# Tuning a nanobody against an acidic cupin surface

Glutamate is an awkward thing to bury. Its carboxylate is comfortable in water, so a binder that covers it has to offer hydrogen bonds or positive charge in return. The site considered here, on a bacterial (S)-ureidoglycine aminohydrolase cupin domain-containing protein, mixes several glutamates with aromatic rings and exposed backbone. A binder must accommodate all of these at close quarters.

The target sequence: MTAPAYSTSVDSDAYEPFEAGVVNWLRQDDDVAAGIWVCRPEEQPGIHEAEFEKNETIYIIEGRVRVEIVGGETYELGPGDSAAFVKGTVGRWKVLEAVKEFFVYS

The starting nanobody (VHH): QVQLQESGGGLVQPGGSLRLSCAASGSISSFSLVGWYRQPPGKQREWVATITRSNKLYYADSVKGRFAISRDNAKNTVYLQMNDLKPEDTAVYYCNAQRRQVSSWGQGTQVTVSS

Co-folded model of the target and the binder:
């Protein structure tokens, strides 16, 4: 399901359930998915460890997250920060302040 | 990765009912979110309903009270019961299973509500 162009907004009514918090999908194709994730700390409490099954590129619009890479460095990301995580990496995630995050799975 | 196949679509008059089925070739219980989307003619796909691994149910406002999502883990199947169908429910309906970064889509089943 591929279109020539996609658009969405942080202010859109198009949010739907996500594993934690909610997501406003920009694109949900077989190869690429992208969207805006909104999550409060209580919706994903504590540290959540997961392997990146796809590359993940993020930009923090609001809030703050901490990502510890197992065997690597720890990143604390706030508004205006970008990061990219390589497929196969294991990350330990903590939502520190209610986050709005643009993400791409590729 | 699971393979998903929808069935149960068809032509129905306004006020009628249909039950969609989504059969999975692998374990659907490994996915945290399973649900239904639809793509009306000439429009972008839109979310319809979700059932979580813990059996929480969520619905888009446009279908609340008319549609019911359910799951049968023994049959590895998810259902969408659609009642009081309206012409604006006309769409291709897709089943979707998601876990964190991974998503699987079915091929779609056509639902047409026509007077």
């Amino acid at each position: 399901m591929t279109a020539p162009a996609y658009s969405t907004s942080v202010d859109s009514d198009a949010y739907e359930p996500f594993e934690a918090g909610v997501v406003n999908w920009l694109r949900q194709d077989d190869d690429v998915a992208a969207g805006i994730w909104v999550c409060r700390p209580e919706e994903q409490p504590g540290i959540h460890e997961a392997e990146f099954e796809k590359n993940e590129t993020i930009y923090i619009i609001e809030g703050r997250v901490r990502v510890e890479i197992v065997g690597g460095e720890t990143y604390e990301l706030g508004p205006g920060d970008s990061a990219a995580f390589v497929k196969g990496t294991v990350g330990r995630w903590k939502v520190l302040e209610a986050v709005k995050e643009f993400f791409v799975y590729s | 990765q699971v393979q998903l196949q929808e069935s149960g679509g068809g032509l129905v008059q306004p006020g009628g009912s249909l039950r969609l089925s989504c059969a999975a070739s692998g374990s659907i219980s490994s996915f945290s979110l399973v649900g239904w989307y639809r793509q009306p003619p000439g429009k972008q796909r839109e979310w319809v309903a979700t059932i979580t691994r813990s059996n929480k149910l969520y619905y888009a406002d446009s279908v609340k009270g008319r549609f019911a999502i359910s799951r049968d883990n023994a049959k590895n199947t998810v259902y969408l019961q659609m009642n009081d169908l309206k012409p604006e429910d006309t769409a291709v309906y897709y089943c979707n299973a998601q876990r964190r970064q991974v998503s699987s889509w079915g091929q779609g089943t056509q639902v047409t509500v026509s007077s």

All structures and outcomes described here were computed from models of the interface, and none was measured. Residues are numbered sequentially along each chain, without an antibody numbering scheme.

In the starting model, the nanobody's CDR1 and neighboring framework met a target loop running from Glu16 to Glu19, while CDR3 reached the stretch from Phe52 to Glu56. Each mutant carried one substitution in the nanobody and was compared with the current lead, initially the starting design.

1. Arg100Ser, in CDR3, was predicted to be deleterious. The arginine had formed a salt bridge with target Glu56, whereas serine made only a backbone hydrogen bond to target Glu19. The nanobody also shifted, losing the salt bridge from its Arg99 to target Glu53 and the contact between its Arg45 and target Met1. Removing a long cationic side chain seems to have unsettled the interface beyond the position itself.

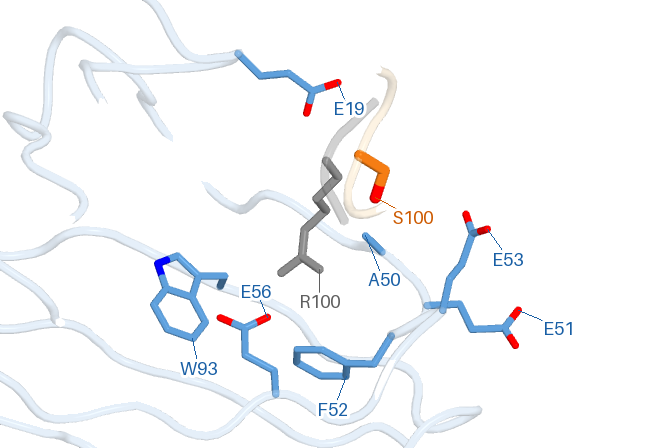
Arg100Ser near target Glu19, Glu53 and Glu56, with the old side chain in gray, the new one in orange and target residues in blue. Only one of the repeated predictions is pictured each time, with dashes for its possible hydrogen bonds; some don't hold up in repeat predictions, and the text doesn't count them.

2. Arg99Ile ranked far lower than the current lead. This CDR3 arginine had paired with target Glu53, and with isoleucine in its place the complex could not be modelled with confidence. There were therefore no new contacts to interpret, but a short, branched hydrocarbon is plausibly a poor neighbor for an acidic surface.

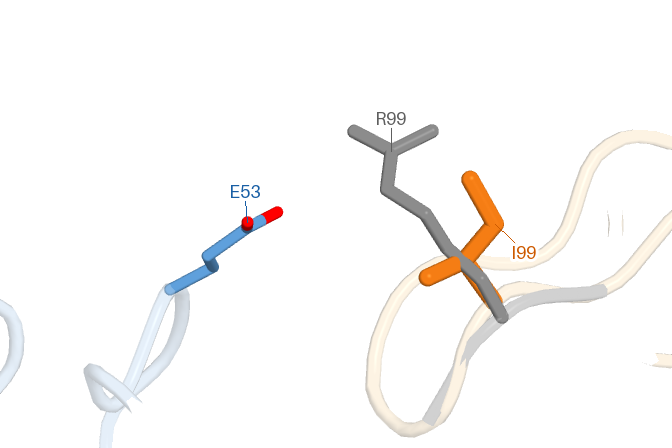
Arg99Ile, shown with target Glu53.

3. Gln101Tyr was predicted to be strongly deleterious. The CDR3 glutamine had nestled against target Phe52, Lys54 and Tyr105, hydrogen bonding to Glu56 and to the backbone of Glu53 and Lys54. The tyrosine mutant yielded no reliable binding arrangement. An amide can both donate and accept hydrogen bonds in a small space, and a bulky phenol ring probably could not reproduce that geometry.

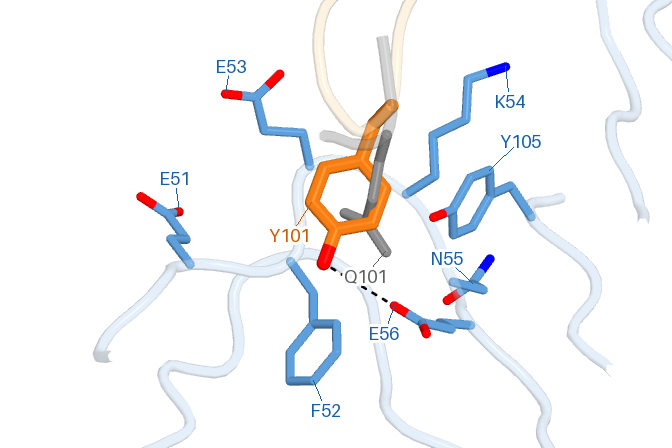
Gln101Tyr beside target Phe52, Glu53, Lys54, Glu56 and Tyr105.

4. Ser32Arg, in CDR1, came out neutral. Serine had rested against target Glu19 and hydrogen bonded to it, and arginine kept the contact while forming a salt bridge. Elsewhere, nanobody Arg45 lost touch with target Met1. A charge pair is not automatically an upgrade on a hydrogen bond, perhaps because both charges must shed water and a long side chain must give up its freedom.

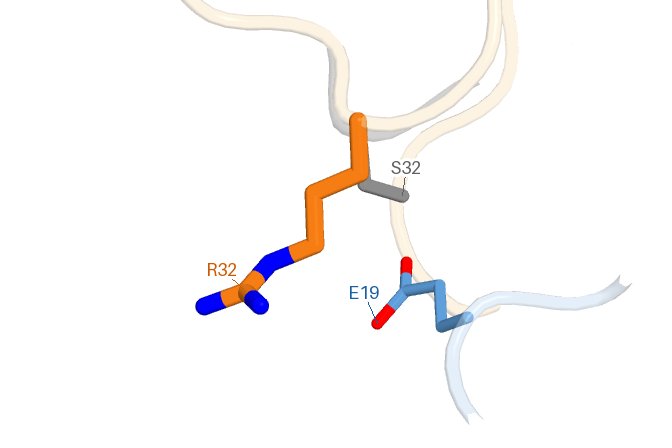
Ser32Arg and target Glu19.

5. Arg99Lys ranked about level with the current lead. Lysine did not retain the salt bridge to target Glu53 and only grazed target Glu19, while nanobody Arg100 lost its pairing with target Glu56. Set beside the isoleucine result, this suggested that a long, positively charged side chain at position 99 mattered more than any particular salt bridge.

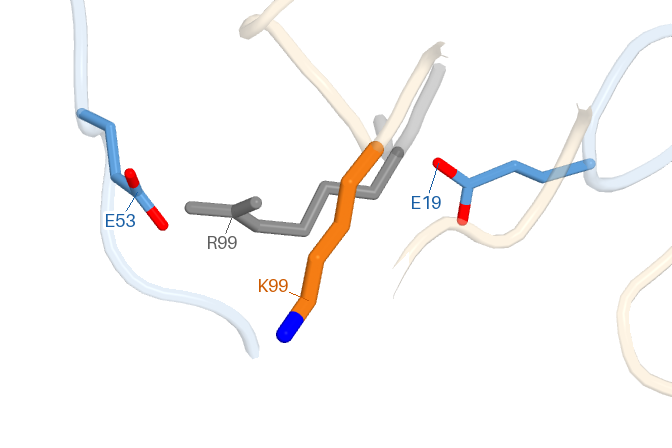
Arg99Lys with target Glu19 and Glu53.

6. Val102Leu was predicted to be neutral. At this CDR3 position, both valine and leucine leaned against target Glu53, so the extra carbon found no new partner. The salt bridge between nanobody Arg100 and target Glu56 disappeared again without an overall penalty, a hint that this pairing was dispensable.

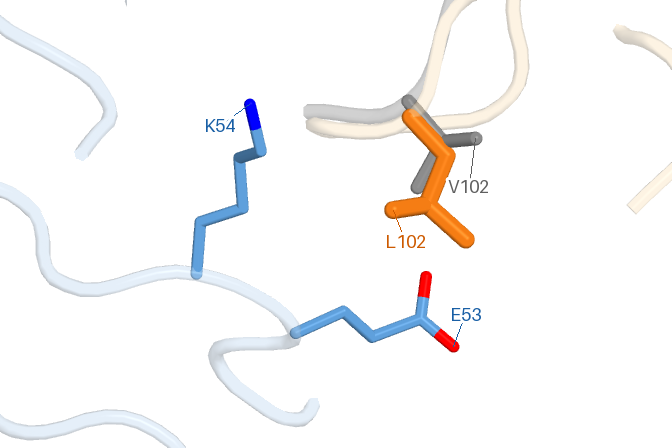
Val102Leu next to target Glu53 and Lys54.

7. Lys56Thr, in CDR2, ranked higher and became the current lead. Neither lysine nor threonine made a persistent contact with the target, so the contacts do not explain the gain. An indirect effect on the shape of the loop is possible, but remains a guess. All subsequent mutants carried Thr56.

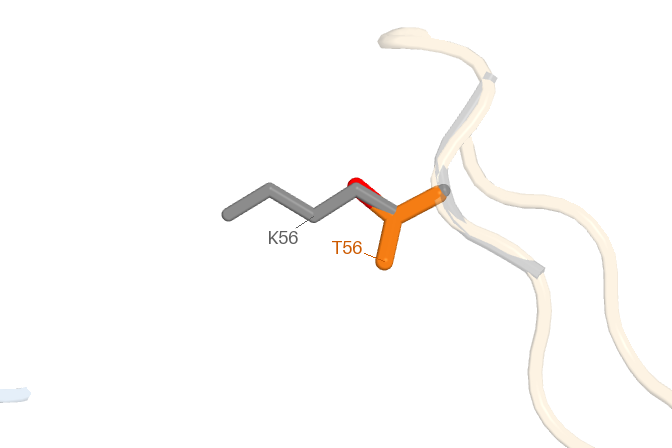
Lys56Thr, with no target residue near enough to be drawn.

8. Arg99Lys, now tested alongside Thr56, was again predicted to be neutral. As before, the salt bridge to target Glu53 gave way to a glancing contact with target Glu19. Nanobody Ser32 also recovered its hydrogen bond to Glu19, which the current lead lacked. The repeat supported lysine as an acceptable stand-in, though Arg99 stayed in the design.

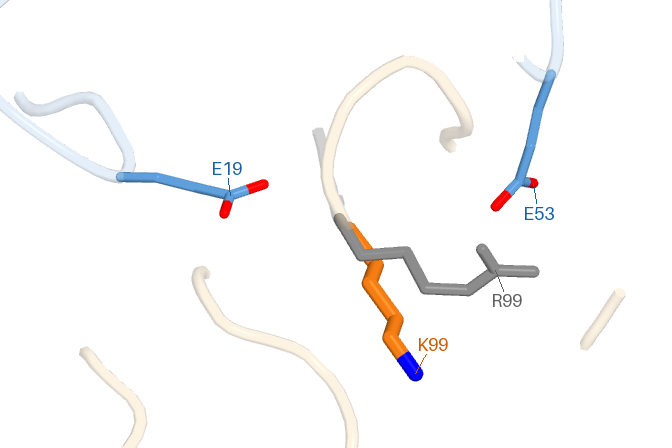
Arg99Lys in the Thr56 background, with target Glu19 and Glu53.

9. Arg100Val ranked lower. In the current lead, this arginine lay against target Ala50 and used its backbone to hydrogen bond with target Glu19. Valine preserved the backbone bond but lost the Ala50 contact, and a regained hydrogen bond from nanobody Ser32 to Glu19 did not make up the difference. Since serine had also fared poorly here, the position probably benefited from arginine's reach, its charge or both.

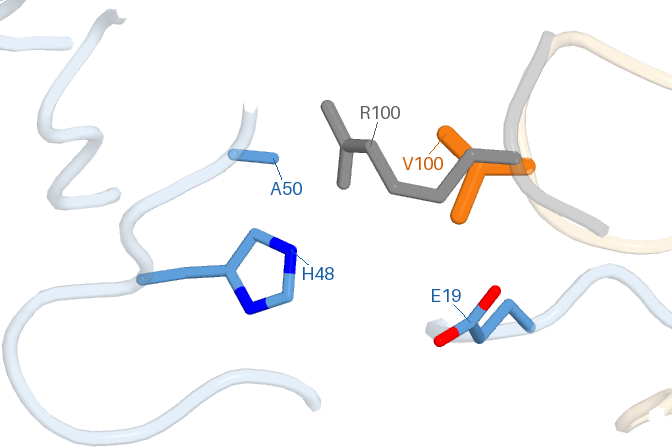
Arg100Val among target Glu19, His48 and Ala50.

10. For Thr50Glu, the prediction was strongly deleterious. The threonine, in CDR2, had sat against target Pro17, and the mutant gave no trustworthy model of the complex. Glutamate is longer than threonine and would bring a negative charge close to target Glu16. Crowding and repulsion are both reasonable suspects.

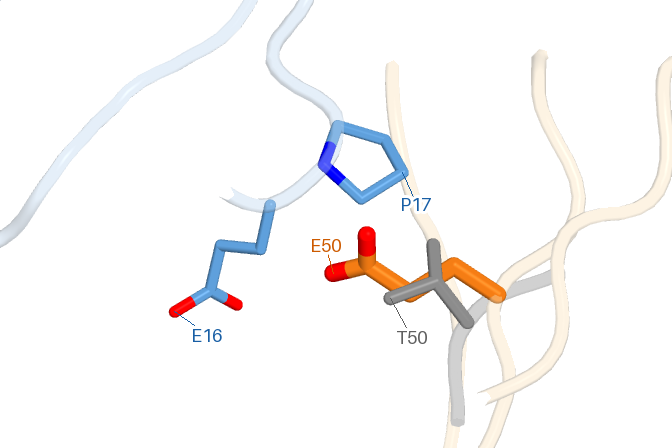
Thr50Glu near target Glu16 and Pro17.

11. Tyr58Phe left the ranking essentially unchanged. Either ring at this CDR2 position lay against target Pro17, a familiar pairing, as proline stacks well on aromatic faces. The ring therefore appeared to supply the contact, with little help from the hydroxyl. The current lead kept its tyrosine.

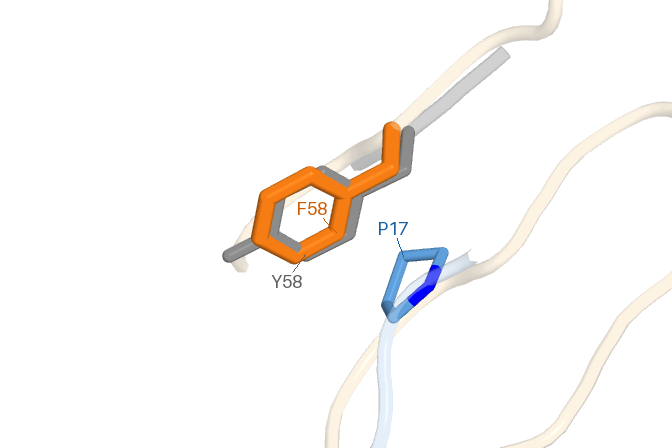
Tyr58Phe with target Pro17.

12. Leu33Val, in CDR1, ranked far lower. Leucine had made close contact with target Phe18 and Glu19, but the valine mutant could not be placed on the target with any certainty. Although the substitution looks conservative, valine is shorter and branches nearer the backbone. It may simply have failed to reach the phenylalanine ring.

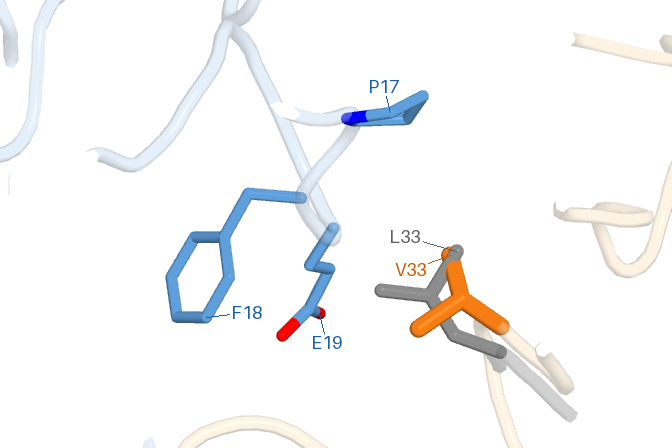
Leu33Val alongside target Pro17, Phe18 and Glu19.

13. Leu33Gln was predicted to be highly deleterious as well. Glutamine still touched target Phe18 and added hydrogen bonds to the backbone of target Pro17 and Glu19. Those bonds may have done little more than replace the ones its amide would make with water. Together, the valine and glutamine mutants suggested that position 33 needed both leucine's length and its nonpolar character.

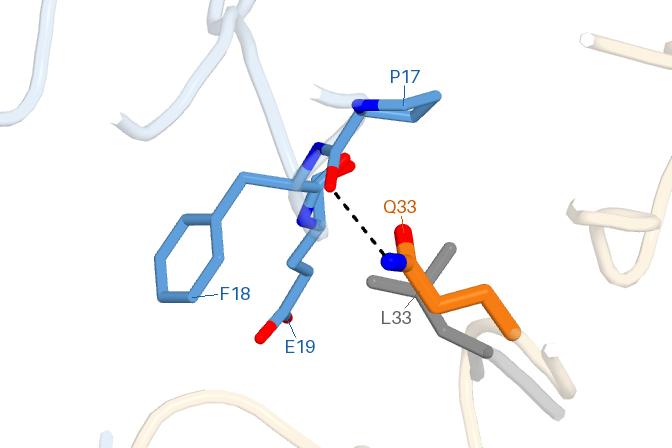
Leu33Gln alongside target Pro17, Phe18 and Glu19.

14. Gln98Arg, in CDR3, was predicted to be beneficial. Glutamine had only skimmed target Phe18, Trp25 and Gln28, whereas arginine settled against Trp25 and hydrogen bonded to Gln28. The hydrogen bond from nanobody Ser32 to target Glu19 returned too. Arginine likely suited this spot because it is long enough to engage both partners, with a flat, cationic end that associates well with aromatic rings and donates hydrogen bonds. This mutant, carrying Thr56 and Arg98, became the current lead.

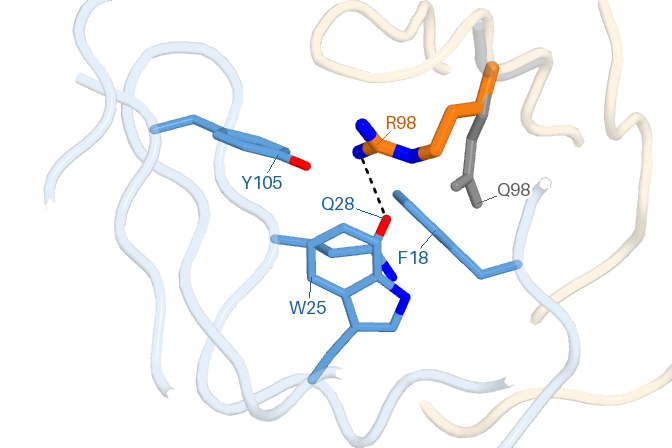
Gln98Arg amid target Phe18, Trp25, Gln28 and Tyr105.

15. Thr50Phe ranked below the current lead. Threonine now touched target Pro17 only lightly, and phenylalanine found no lasting partner at all. Nanobody Arg98 gained a salt bridge to target Glu16 and a hydrogen bond to the Pro17 backbone, and the backbone of nanobody Arg100 bonded to target Tyr105. Meanwhile, nanobody Ser32 lost its bond to target Glu19, and nanobody Arg45 let go of target Met1 and the Gln28 backbone. With glutamate also disfavored, the simplest inference was that position 50 had little room for a larger side chain.

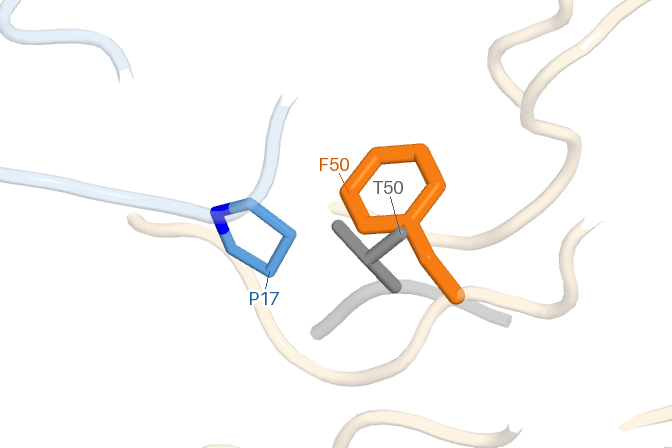
Thr50Phe, shown with target Pro17.

16. Asn55Asp, in the nanobody's CDR2, was neutral in the predictions. Neither side chain engaged the target consistently. The added negative charge was probably tolerated because it sat away from the acidic surface, unlike the glutamate at position 50. Asparagine was retained.

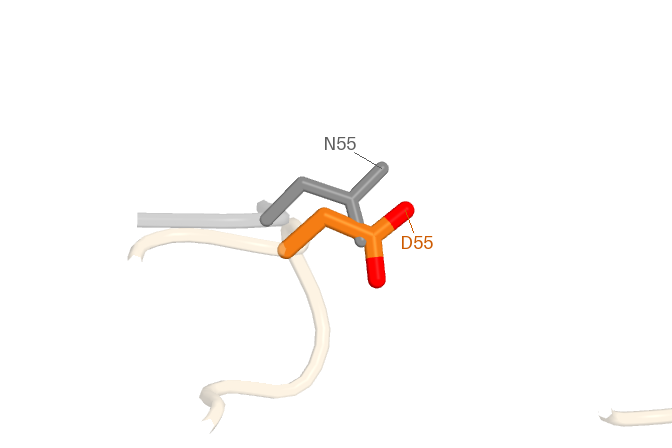
Asn55Asp, with no target residue within drawing range.

17. Ser54Gly ranked neither higher nor lower. This CDR2 position stayed clear of the target with either residue, so there was no interaction to lose. Any extra flexibility from glycine appeared to matter little, and the serine stayed.

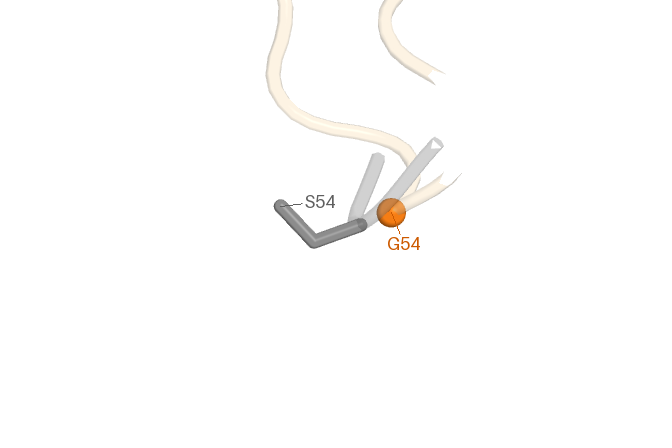
Ser54Gly, with no target residue close enough to show.

18. With Arg99Gly, the design ranked much lower. The salt bridge to target Glu53 vanished, leaving a faint contact with target Glu19. Nanobody Arg100 traded target Ala50 for Phe18 and a backbone hydrogen bond to Tyr105, while nanobody Tyr94 lost target Met1. Lysine had given up the same salt bridge harmlessly, so that loss alone was unlikely to be the cause. Across isoleucine, lysine and glycine, the pattern pointed to a need for length and positive charge, and glycine may also have loosened the loop.

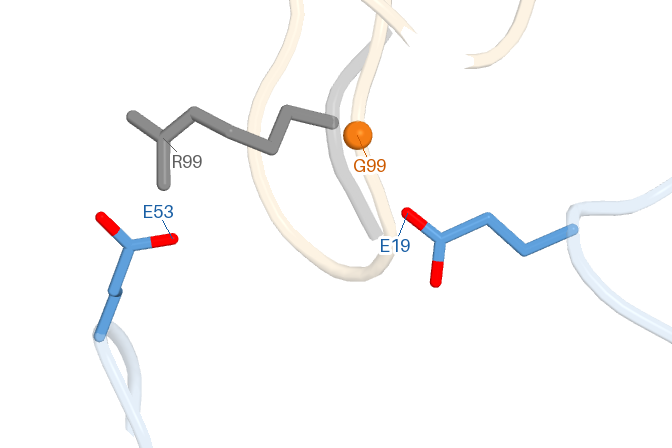
Arg99Gly with target Glu19 and Glu53.

19. Gln101Leu was predicted to be severely deleterious. Leucine abandoned glutamine's hydrogen bonds to target Glu56 and the Glu53 and Lys54 backbone, lodging instead among target Phe18, Trp25, Phe103 and Tyr105. Nanobody Leu33 gained contact with target Glu19 and nanobody Tyr37 bonded to target Gln28, while nanobody Arg45 lost target Met1. An aromatic cluster looks like a good home for leucine, but it apparently could not compensate for the polar network. Like tyrosine, leucine lacked the amide that seemed to anchor CDR3.

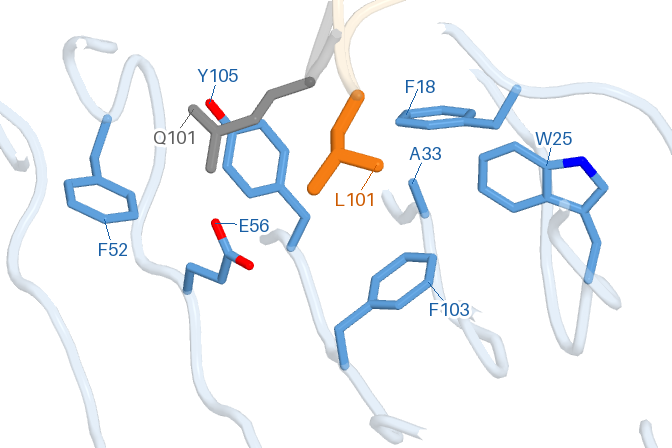
Gln101Leu with target Phe18, Trp25, Phe52, Glu56, Phe103 and Tyr105.

The best design overall was Lys56Thr/Gln98Arg. It ranked far higher than the starting nanobody, and its interface was predicted with confidence.

Its sequence: QVQLQESGGGLVQPGGSLRLSCAASGSISSFSLVGWYRQPPGKQREWVATITRSNTLYYADSVKGRFAISRDNAKNTVYLQMNDLKPEDTAVYYCNARRRQVSSWGQGTQVTVSS

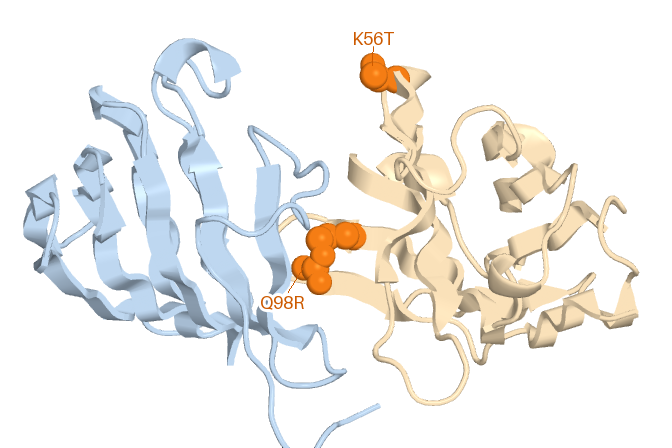
The final complex, with the target in pale blue, the nanobody in pale orange and the side chains that differ from the start as orange spheres.

For this target, the predictions favored a positively charged CDR3 built around a precisely placed amide. Nanobody Gln101 supplied that amide, bonding to target Glu56 and the nearby backbone. Arginine was preferred at nanobody position 98, against target Trp25 and Gln28, and at position 100, beside target Glu19 and Ala50. Position 99 accepted arginine or lysine, and position 102 took valine or leucine against target Glu53.

Along the target's Glu16 to Glu19 loop, the models favored nanobody Leu33 against Phe18, an aromatic ring at nanobody position 58 against Pro17, and the compact Thr50. Serine or arginine at nanobody position 32 served as a partner for Glu19. Threonine was preferred over lysine at nanobody position 56, for reasons the contacts did not reveal. Framework residues Tyr37, Arg45, Trp47, Tyr94 and Trp105 completed the nanobody's modelled interface, reaching target Met1, Glu16, Pro17 and Gln28, though none was varied.

The predictions argued against short, uncharged side chains at nanobody positions 99 and 100, hydrophobic or aromatic replacements for Gln101, a shorter or polar residue at 33, and bulk or negative charge at 50. Adding a salt bridge or hydrogen bond was not enough in itself, and the models favored side chains whose length, shape and polarity all matched their patch of the target.